# A nanobody on the helical face of a nucleotidyl transferase domain

A phenylalanine sits on a target helix, its ring surrounded by side chains from a nanobody's framework and all three of its binding loops (CDRs). The target is a polymerase nucleotidyl transferase domain-containing protein from Pseudomonadota. Every structure and effect on binding described here is computed, not measured.

Target sequence: MTAGEIATYLLGSCRSLEQFEAYMFGSALRGIGEDVDILVVGPGGEALLQLKRELRAAGEFLPLHVLYMLPSEERRTDFVARQKCVPLRRLMAAVES

Starting nanobody: QVQLQESGGGLVQPGGSLTLSCAASGYTSEPIAMGWFRQAPGKENEGVAAIIIIVGVTTYADSVKGRFTISRDNAKDTVYLRMNSLKPEDTAIYYCASLVWDEELEPRKTYWGQGTQVTVSS

A model of the two together, with the target as the first chain:
């Protein structure tokens, strides 16, 4: 699967992602490796519990490695910039063009 | 409500072939993905092949590429796994699985069949 196809699959199978900023990073962006690295930034609590259930089900068909952060944690670490994360919605939109 | 029934398992010699079938029913909407998984004795469940319906692609585990082919009969809502050049390492219980949107309790849920045994032995 391409990065765009992966993004389409995840956004279509995990509706709770609407409440989160979700990114791909690592070798999957280059089409290399087996695991798909995903960063999810957003609220904790019930929204996160529901998203985790959705990602677990989606992960049956795709080898996911998911990191979860609060927005404050991402700002403190600057993870998105340092790991060159790409938003899933941007990856999905690029396939459509 | 979604029900999956596997068939086509059995005993076969190394180098032989089998075709597994998975009959699916009870969908309220198009499944997101359907696929085959296997569990060998003493090992964890592993993905073998899948059709990612929402994006229209197929995927295969590296260990089965070139030997196994997944296909779907849209008219019958049936998924097949054609297995060629079978090896003793392919011995496992094979499970059909489907990822669906279910509005009731768990809107993104994977449904599993009961499994069919495939044994590859000389």
């Amino acid at each position: 699967m391409t990065a765009g196809e992966i993004a389409t699959y995840l956004l279509g199978s995990c509706r709770s992602l609407e409440q989160f900023e979700a990114y791909m990073f690592g070798s999957a962006l280059r089409g290399i490796g087996e695991d798909v690295d995903i960063l999810v930034v957003g609220p904790g609590g019930e929204a996160l519990l529901q998203l985790k259930r959705e990602l677990r089900a989606a992960g049956e068909f795709l080898p996911l490695h998911v990191l979860y952060m609060l927005p404050s944690e991402e700002r403190r670490t600057d993870f998105v910039a340092r790991q060159k994360c790409v938003p899933l919605r941007r990856l999905m939109a690029a396939v459509e063009s | 409500q979604v029900q999956l029934q596997e068939s086509g398992g059995g005993l076969v010699q190394p180098g032989g072939s089998l075709t597994l079938s998975c009959a699916a029913s009870g969908y309220t909407s198009e499944p997101i993905a359907m696929g085959w998984f296997r569990q060998a004795p003493g090992k964890e469940n592993e993905g073998v092949a899948a059709i990612i319906i929402i994006v229209g692609v197929t995927t295969y585990a590296d260990s089965v590429k070139g030997r196994f082919t997944i296909s779907r009969d849209n008219a019958k809502d049936t998924v097949y796994l054609r297995m060629n050049s079978l090896k003793p390492e392919d011995t496992a219980i094979y499970y059909c699985a489907s990822l669906v949107w279910d509005e009731e309790l768990e809107p993104r849920k994977t449904y599993w069949g009961q499994g069919t045994q495939v044994t590859v032995s000389s």

Numbering runs sequentially along each chain, without an antibody scheme. The phenylalanine is target Phe61, and it meets binder Ala33, Phe37, Ala50, Ile52 and Leu99. On another helical stretch, target Glu5, Thr8, Tyr9, Gly12 and Ser13 face CDR1 and CDR2. CDR3 spans both regions, reaching target Arg15, Glu54, Ala57 and Glu60. Each mutant is built on, and compared with, the best design so far, called the working design.

## The three loops against the helices

The first mutant combines P107E and R108P in CDR3, and the prediction flags a possible affinity gain. Binder Arg108 hydrogen-bonds to the backbone of target Gly12 and Ser13, but lies near the like-charged target Arg15. Proline instead rests on target Glu54 and Ala57, while the new Glu107 grazes target Gln50 and Arg53. Relief of repulsion may outweigh the lost hydrogen bonds, though neither substitution is tested alone. Both enter the working design.

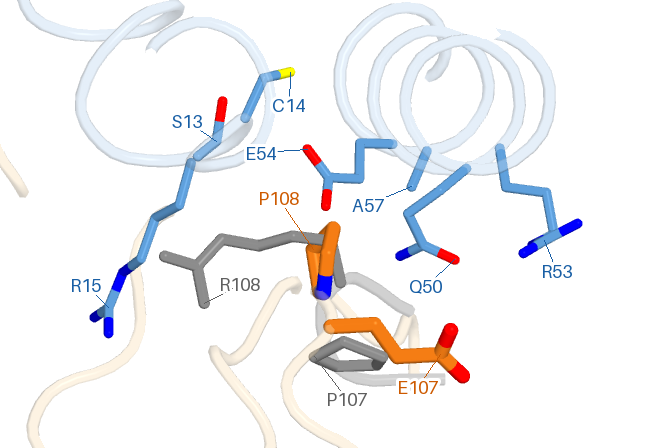
P107E and R108P, with old side chains gray, new ones orange and target residues, including Arg15, Arg53 and Glu54, blue. Throughout, dashed lines are the polar contacts of just the one model drawn; the text counts only contacts that most of the models share.

Under I54P and V55I in CDR2, predicted binding is far worse. Binder Ile54 lies against target Tyr9, whereas proline finds no lasting contact. Binder position 55 keeps target Glu5 but loses Thr8. Proline also restricts the backbone, so the pair may both remove packing and distort the loop. Neither is kept.

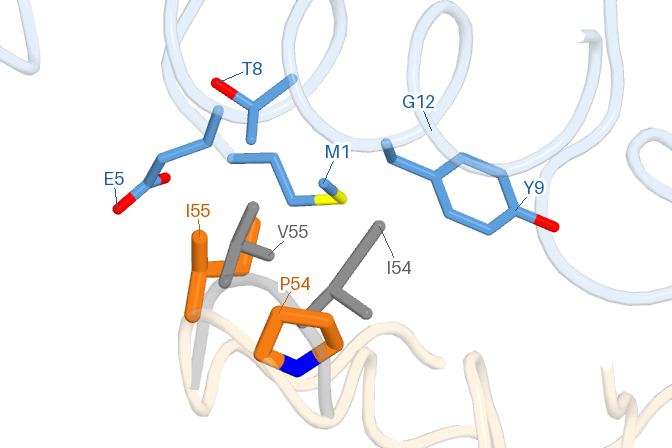
I54P and V55I beside target Glu5, Thr8 and Tyr9.

For the binder carrying I32Y in CDR1, modelled association is favored over the working design. Tyrosine keeps the contact with target Ser13 and gives up Tyr9. Elsewhere, binder Ile54 gains target Gly12, binder Leu99 gains target Ala58, and binder Thr110 moves its hydrogen bond from target Glu60 to the Ala57 backbone. The benefit may therefore come from a resettling of the wider interface. Tyr32 is carried forward.

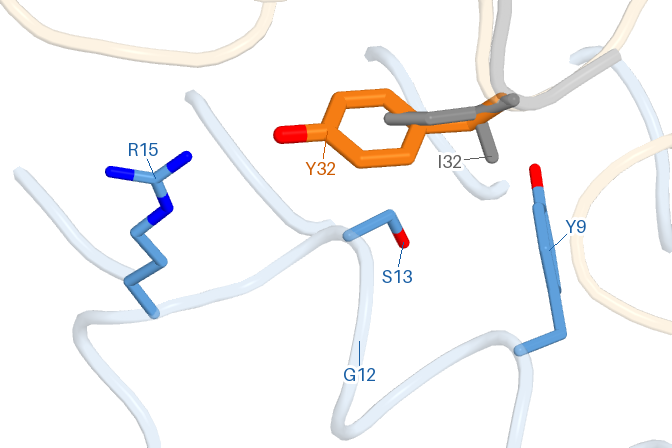
I32Y near target Tyr9, Gly12, Ser13 and Arg15.

Once I54E and T59V are made in CDR2, the binder is expected to grip far more loosely than the working design. Valine preserves threonine's contact with target Met1, but glutamate leaves target Tyr9 and Gly12 for Thr8. A charged group is plausibly a poor replacement for a hydrocarbon against an aromatic ring, although the valine may share the blame. Both are dropped.

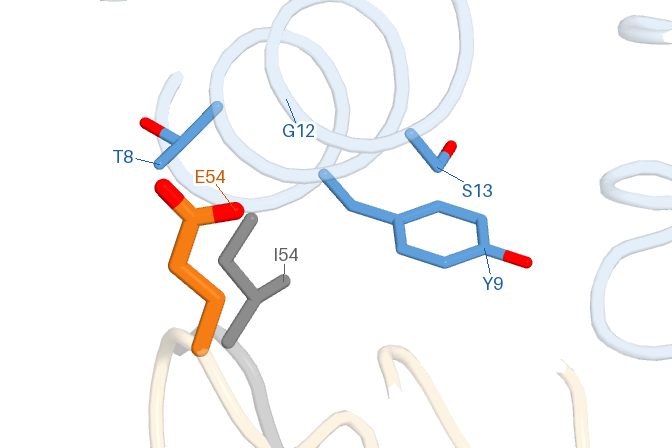
I54E beside target Thr8, Tyr9 and Gly12.

Y32K in CDR1 with A97S in CDR3 is flagged for a possible large loss of predicted affinity. Lysine trades packing on target Ser13 for a hydrogen bond to the Gly12 backbone, and serine, like alanine, only skims target Phe61. Binder Glu103 gains a salt bridge with target Arg15. However, binder Glu107 loses the hydrogen bond to target Gln50 and the salt bridge to Arg53 that it makes in the working design, and binder Leu99 leaves target Ala58. The new polar contacts apparently do not repay these losses, and the mutant is discarded.

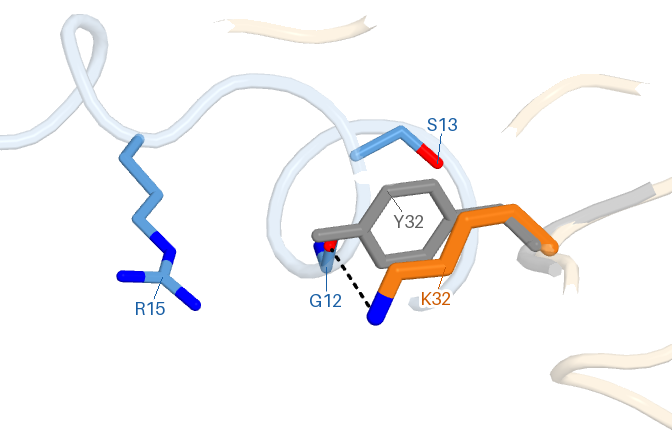
Y32K near target Gly12, Ser13 and Arg15.

## Around target Ala57, Glu60 and Phe61

Under M34V in CDR1, with K109Q and T110V in CDR3, computed binding is better. Binder Val110 lacks threonine's hydrogen bond to the target Ala57 backbone, but packs against both Ala57 and Glu60. Binder position 34 remains marginal to target Phe61, and position 109 loses its faint touch on target Ala57. A small nonpolar side chain may suit position 110, but the credit belongs to the set. All three join the working design.

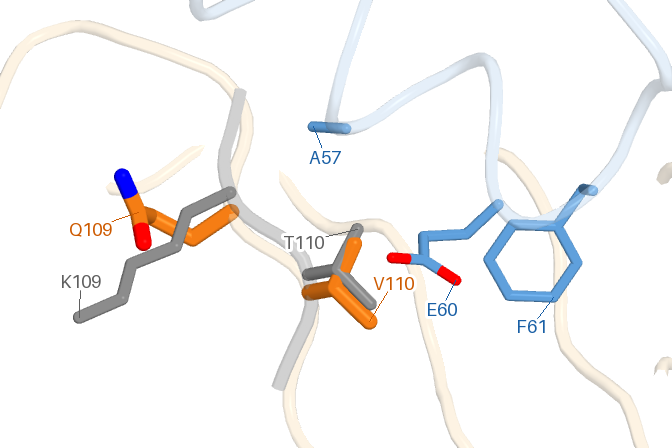
K109Q and T110V with target Ala57, Glu60 and Phe61.

With E106L in CDR3, predicted association is on par with the working design. Glutamate and leucine alike only brush target Gln50, so this position probably lies too far toward the edge for the change in charge to matter. Binder Glu106 stays.

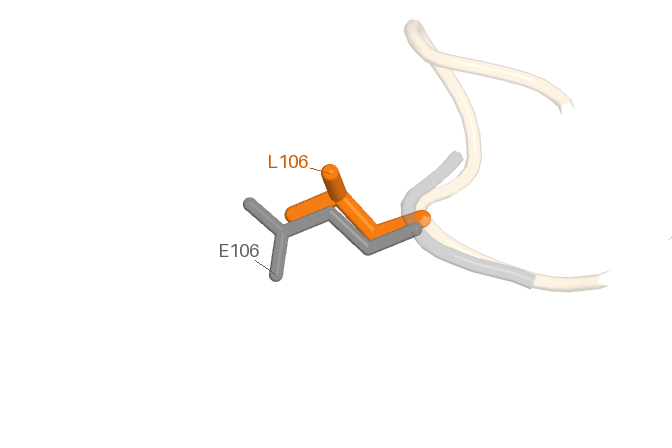
E106L, with no target residue close enough to be drawn.

Once A97N is made in CDR3, the modelled grip is looser. Asparagine reaches target Phe61, which alanine hardly touches, and binder Ile52 also gains that ring. The added contacts do not explain the loss. One possibility is the cost of burying a polar amide without suitable partners. Binder Ala97 is retained.

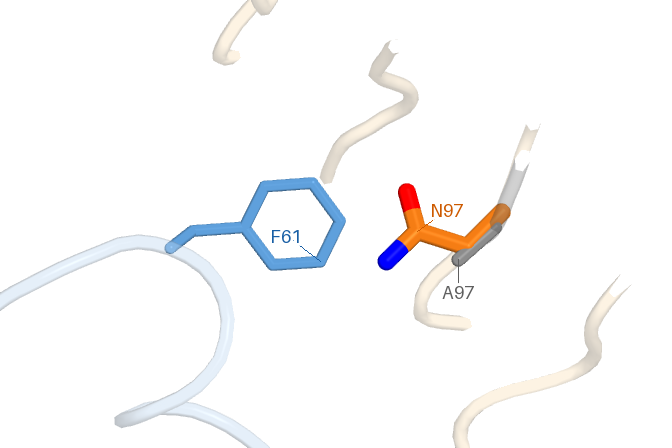
A97N beside target Phe61.

For G35V in CDR1 with I54Q in CDR2, the prediction flags a possible large affinity loss. In the working design, binder Gly35 sits at the fringe of target Phe61 and binder Ile54 covers target Tyr9 and Gly12. The mutant cannot be placed reliably on the target, so its contacts are unknown. Crowding at 35 and lost nonpolar packing at 54 are both plausible, and neither substitution is adopted.

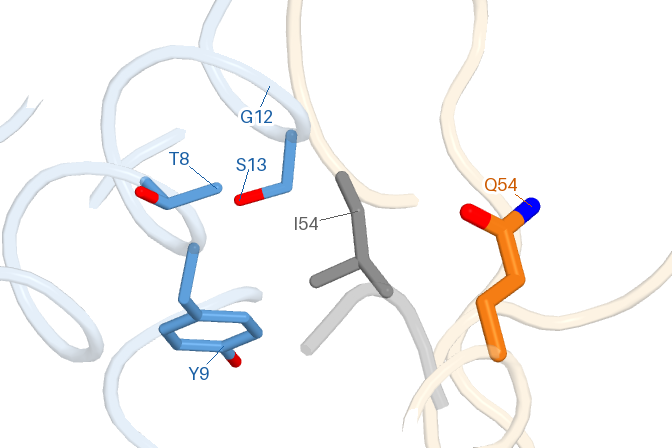
I54Q laid onto the earlier design's pose, near target Thr8, Tyr9 and Gly12.

Under V110F in CDR3, predicted binding is far worse. Valine fits against target Ala57 and Glu60, while phenylalanine leaves Ala57 and lies on Glu60 and Phe61. Both side chains are nonpolar, which suggests that size and shape are the difficulty. Binder Val110 stays.

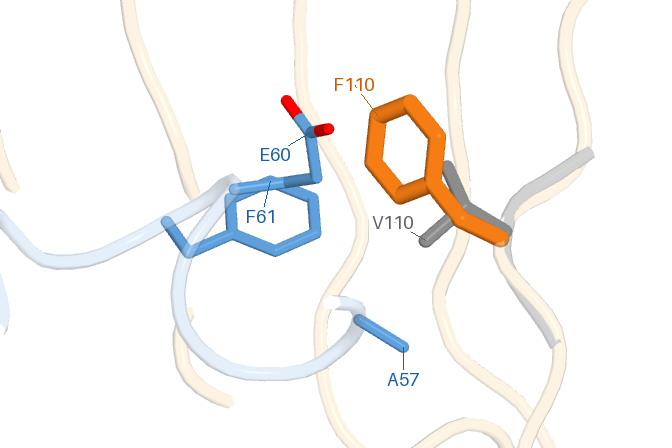
V110F against target Ala57, Glu60 and Phe61.

For the binder carrying A97V and L99F in CDR3, computed association is strongly disfavored. Binder Leu99 bridges the two helical stretches, touching target Tyr9, Ala57, Ala58 and Phe61. Phenylalanine reaches only target Glu60 and Phe61, binder Val97 makes no stable contact, and binder Val110 loses its packing. The extra bulk seems to disturb the seating of CDR3, and the pair is rejected.

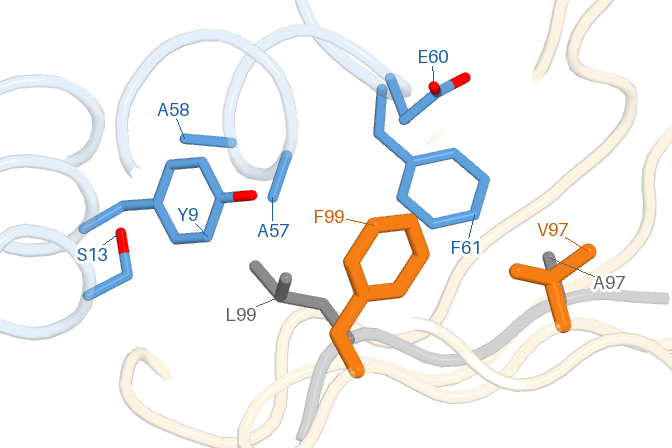
A97V and L99F among target Tyr9, Ala57, Ala58, Glu60 and Phe61.

Once A33L and G35L in CDR1 and W101Q in CDR3 are made, the expected grip is far looser. Binder Ala33 and Gly35 ordinarily lie by target Phe61, and binder Trp101 rests on target Arg15. No trustworthy arrangement emerges for the mutant. The leucines may crowd the phenylalanine, and glutamine lacks the aromatic face that suits an arginine, but these effects cannot be separated. None is kept.

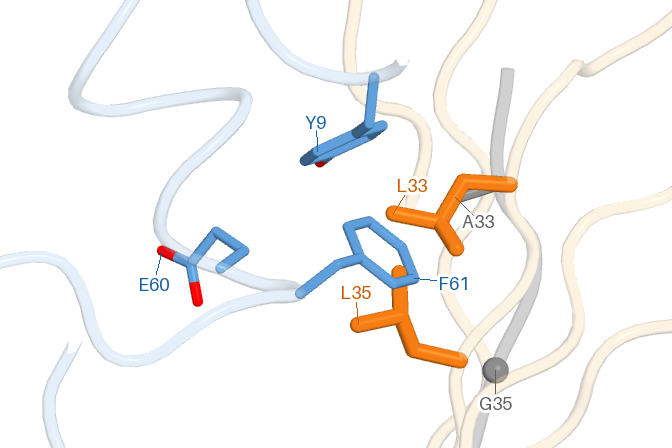
A33L and G35L laid onto the earlier design's pose, with target Tyr9, Glu60 and Phe61.

## From target Ser13 to the amino terminus

I54H in CDR2 with P108F in CDR3 draws a flag for a possible large drop in predicted affinity. Histidine only grazes target Thr8 and Tyr9, giving up isoleucine's packing on Tyr9 and Gly12. Phenylalanine meets target Ser13 instead of proline's partner, target Glu54, and binder Leu99 loses target Ala58. Either ring could be unsettling the fit, and the working design is unchanged.

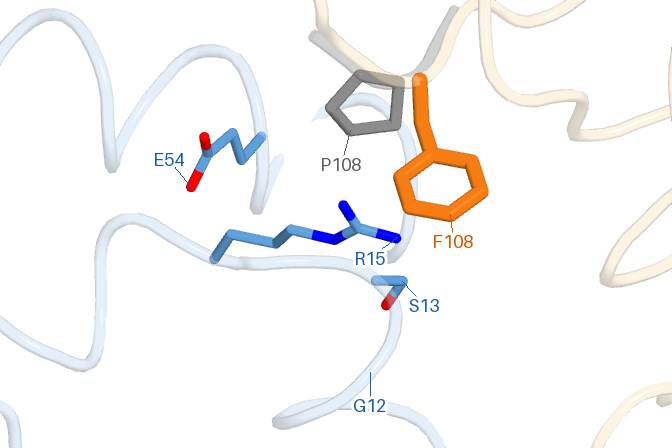
P108F near target Gly12, Ser13, Arg15 and Glu54.

Under Y32I, V34M and V110T, which restore three starting residues, modelled binding is worse. Binder Ile32 regains target Tyr9, and Met34 stays peripheral. Binder Thr110 now only skims target Ala57 and Phe61, while binder Leu99 leaves target Ala58. This agrees with the earlier gains without apportioning them. The reversions are dropped.

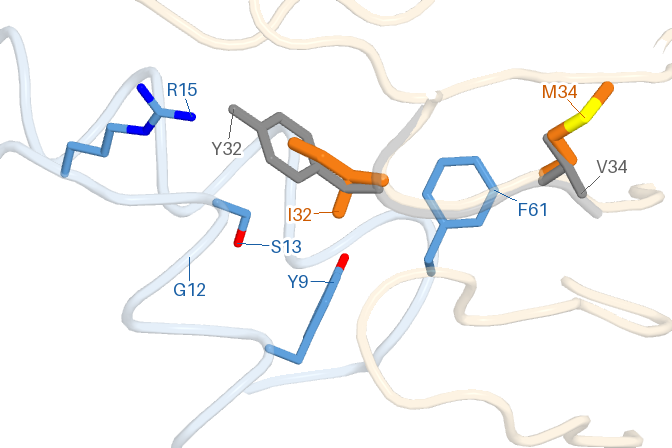
Y32I and V34M with target Tyr9, Ser13 and Phe61.

For the binder carrying G56N in CDR2, predicted association is about level with the working design. Neither glycine nor asparagine holds a contact with the target, which probably explains the tolerance. Binder Val57 slips off target Met1 at no evident cost. Binder Gly56 remains.

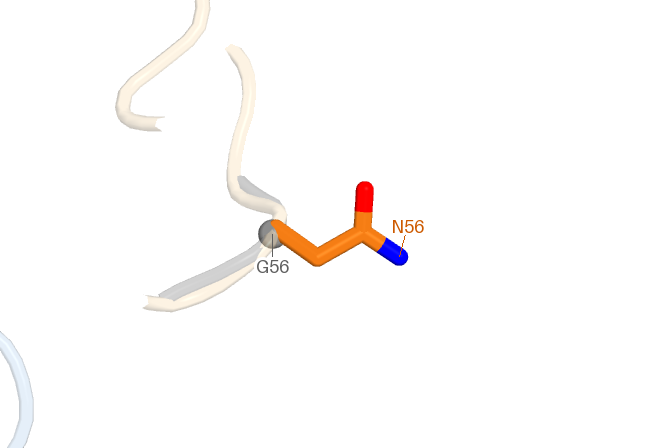
G56N, with no target residue near enough to appear.

Once Y32I and P108R are made, the binder is predicted to hold the target more loosely. Isoleucine again touches target Tyr9 and Ser13, and arginine exchanges proline's packing on target Glu54 for a hydrogen bond to the target Gly12 backbone. Binder Leu99 loses target Ala58, and binder Glu107 loses its bond to target Gln50. The recovered contacts seem not to cover those losses, so binder Tyr32 and Pro108 stay.

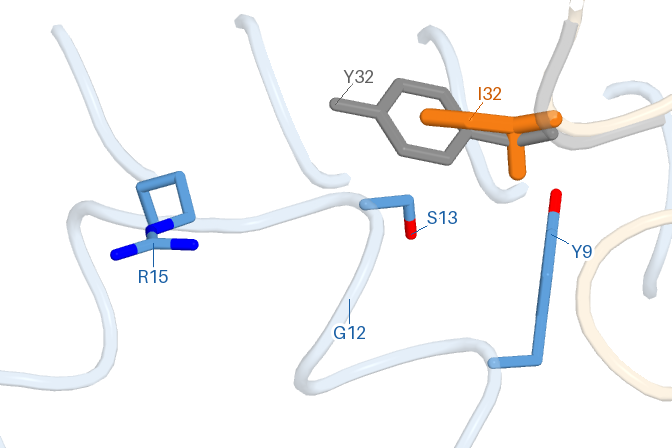
Y32I beside target Tyr9, Gly12, Ser13 and Arg15.

V57W in CDR2 is flagged for a possible loss of computed affinity. Tryptophan touches target Met1 just as valine does, but binder Thr59 loses its own contact with that residue. The large ring may displace a neighbor without finding a new partner. Binder Val57 is retained.

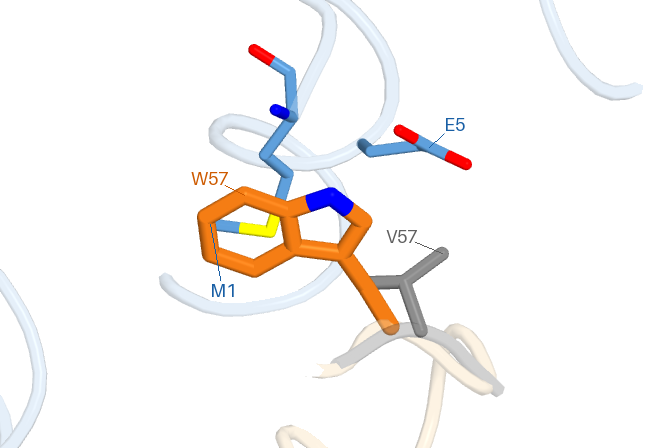
V57W near target Met1 and Glu5.

Under V34F in CDR1 and P108Y in CDR3, predicted binding is far worse. Binder position 34 still scarcely reaches target Phe61, while the new tyrosine leaves target Glu54 for Ser13. Binder Glu107 loses its bond to target Gln50 and approaches the like-charged target Glu54. Binder Ile54 and Leu99 lose target Gly12 and Ala58, respectively. Such scattered changes suggest that added bulk shifts the whole interface. Neither substitution is kept.

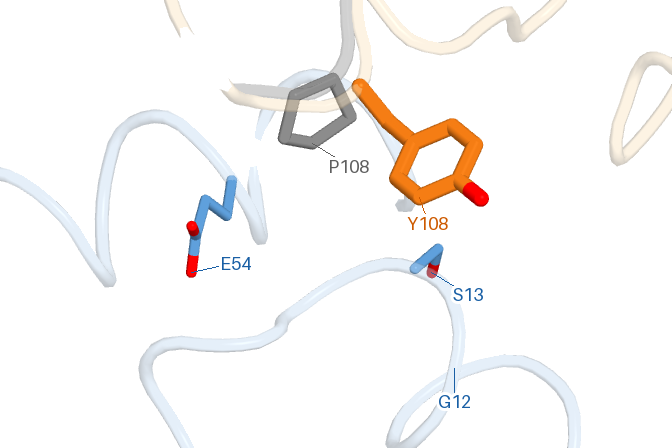
P108Y with target Gly12, Ser13 and Glu54.

## The interface as a whole

The best design carries I32Y, M34V, P107E, R108P, K109Q and T110V. It is predicted to bind far better than the starting nanobody, and its interface is modelled with confidence.

Final sequence: QVQLQESGGGLVQPGGSLTLSCAASGYTSEPYAVGWFRQAPGKENEGVAAIIIIVGVTTYADSVKGRFTISRDNAKDTVYLRMNSLKPEDTAIYYCASLVWDEELEEPQVYWGQGTQVTVSS

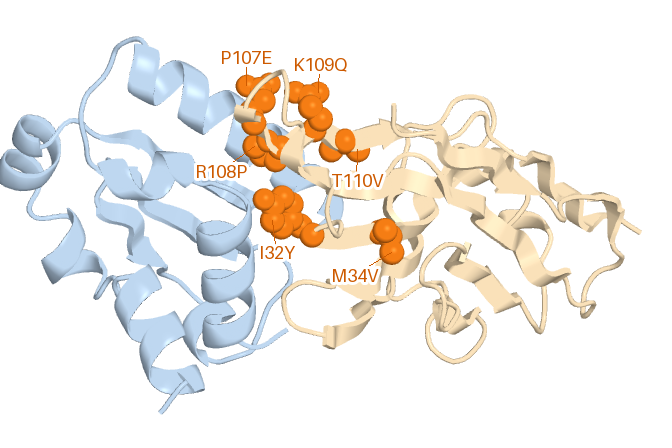
The final complex, with the target pale blue, the binder pale orange and side chains that differ from the start as orange spheres.

The predictions favor compact, nonpolar packing around target Ala57, Ala58, Glu60 and Phe61. Binder Leu99 bridges this patch to target Tyr9, supported by binder Ala33, Phe37 and Val110, with small residues at 35 and 97. Along the other helix, they favor binder Tyr32 against target Ser13 and retain aliphatic side chains at binder positions 52, 54 and 55. At the edges, binder Trp101 covers target Arg15, binder Val57 and Thr59 meet target Met1, binder Pro108 rests on target Glu54, and the acidic binder Glu107 pairs with target Gln50 and Arg53.

Single substitutions argue against large aromatics at binder positions 57 and 110 and against asparagine at 97. With less certainty, because the changes come in combination, the predictions also disfavor replacing binder Ile54, enlarging positions 33, 35 or 99, and putting an aromatic ring or arginine at 108. Binder positions 56 and 106 each tolerate the substitution tried. Overall, the predictions favor side chains that fit while leaving their neighbors' contacts intact.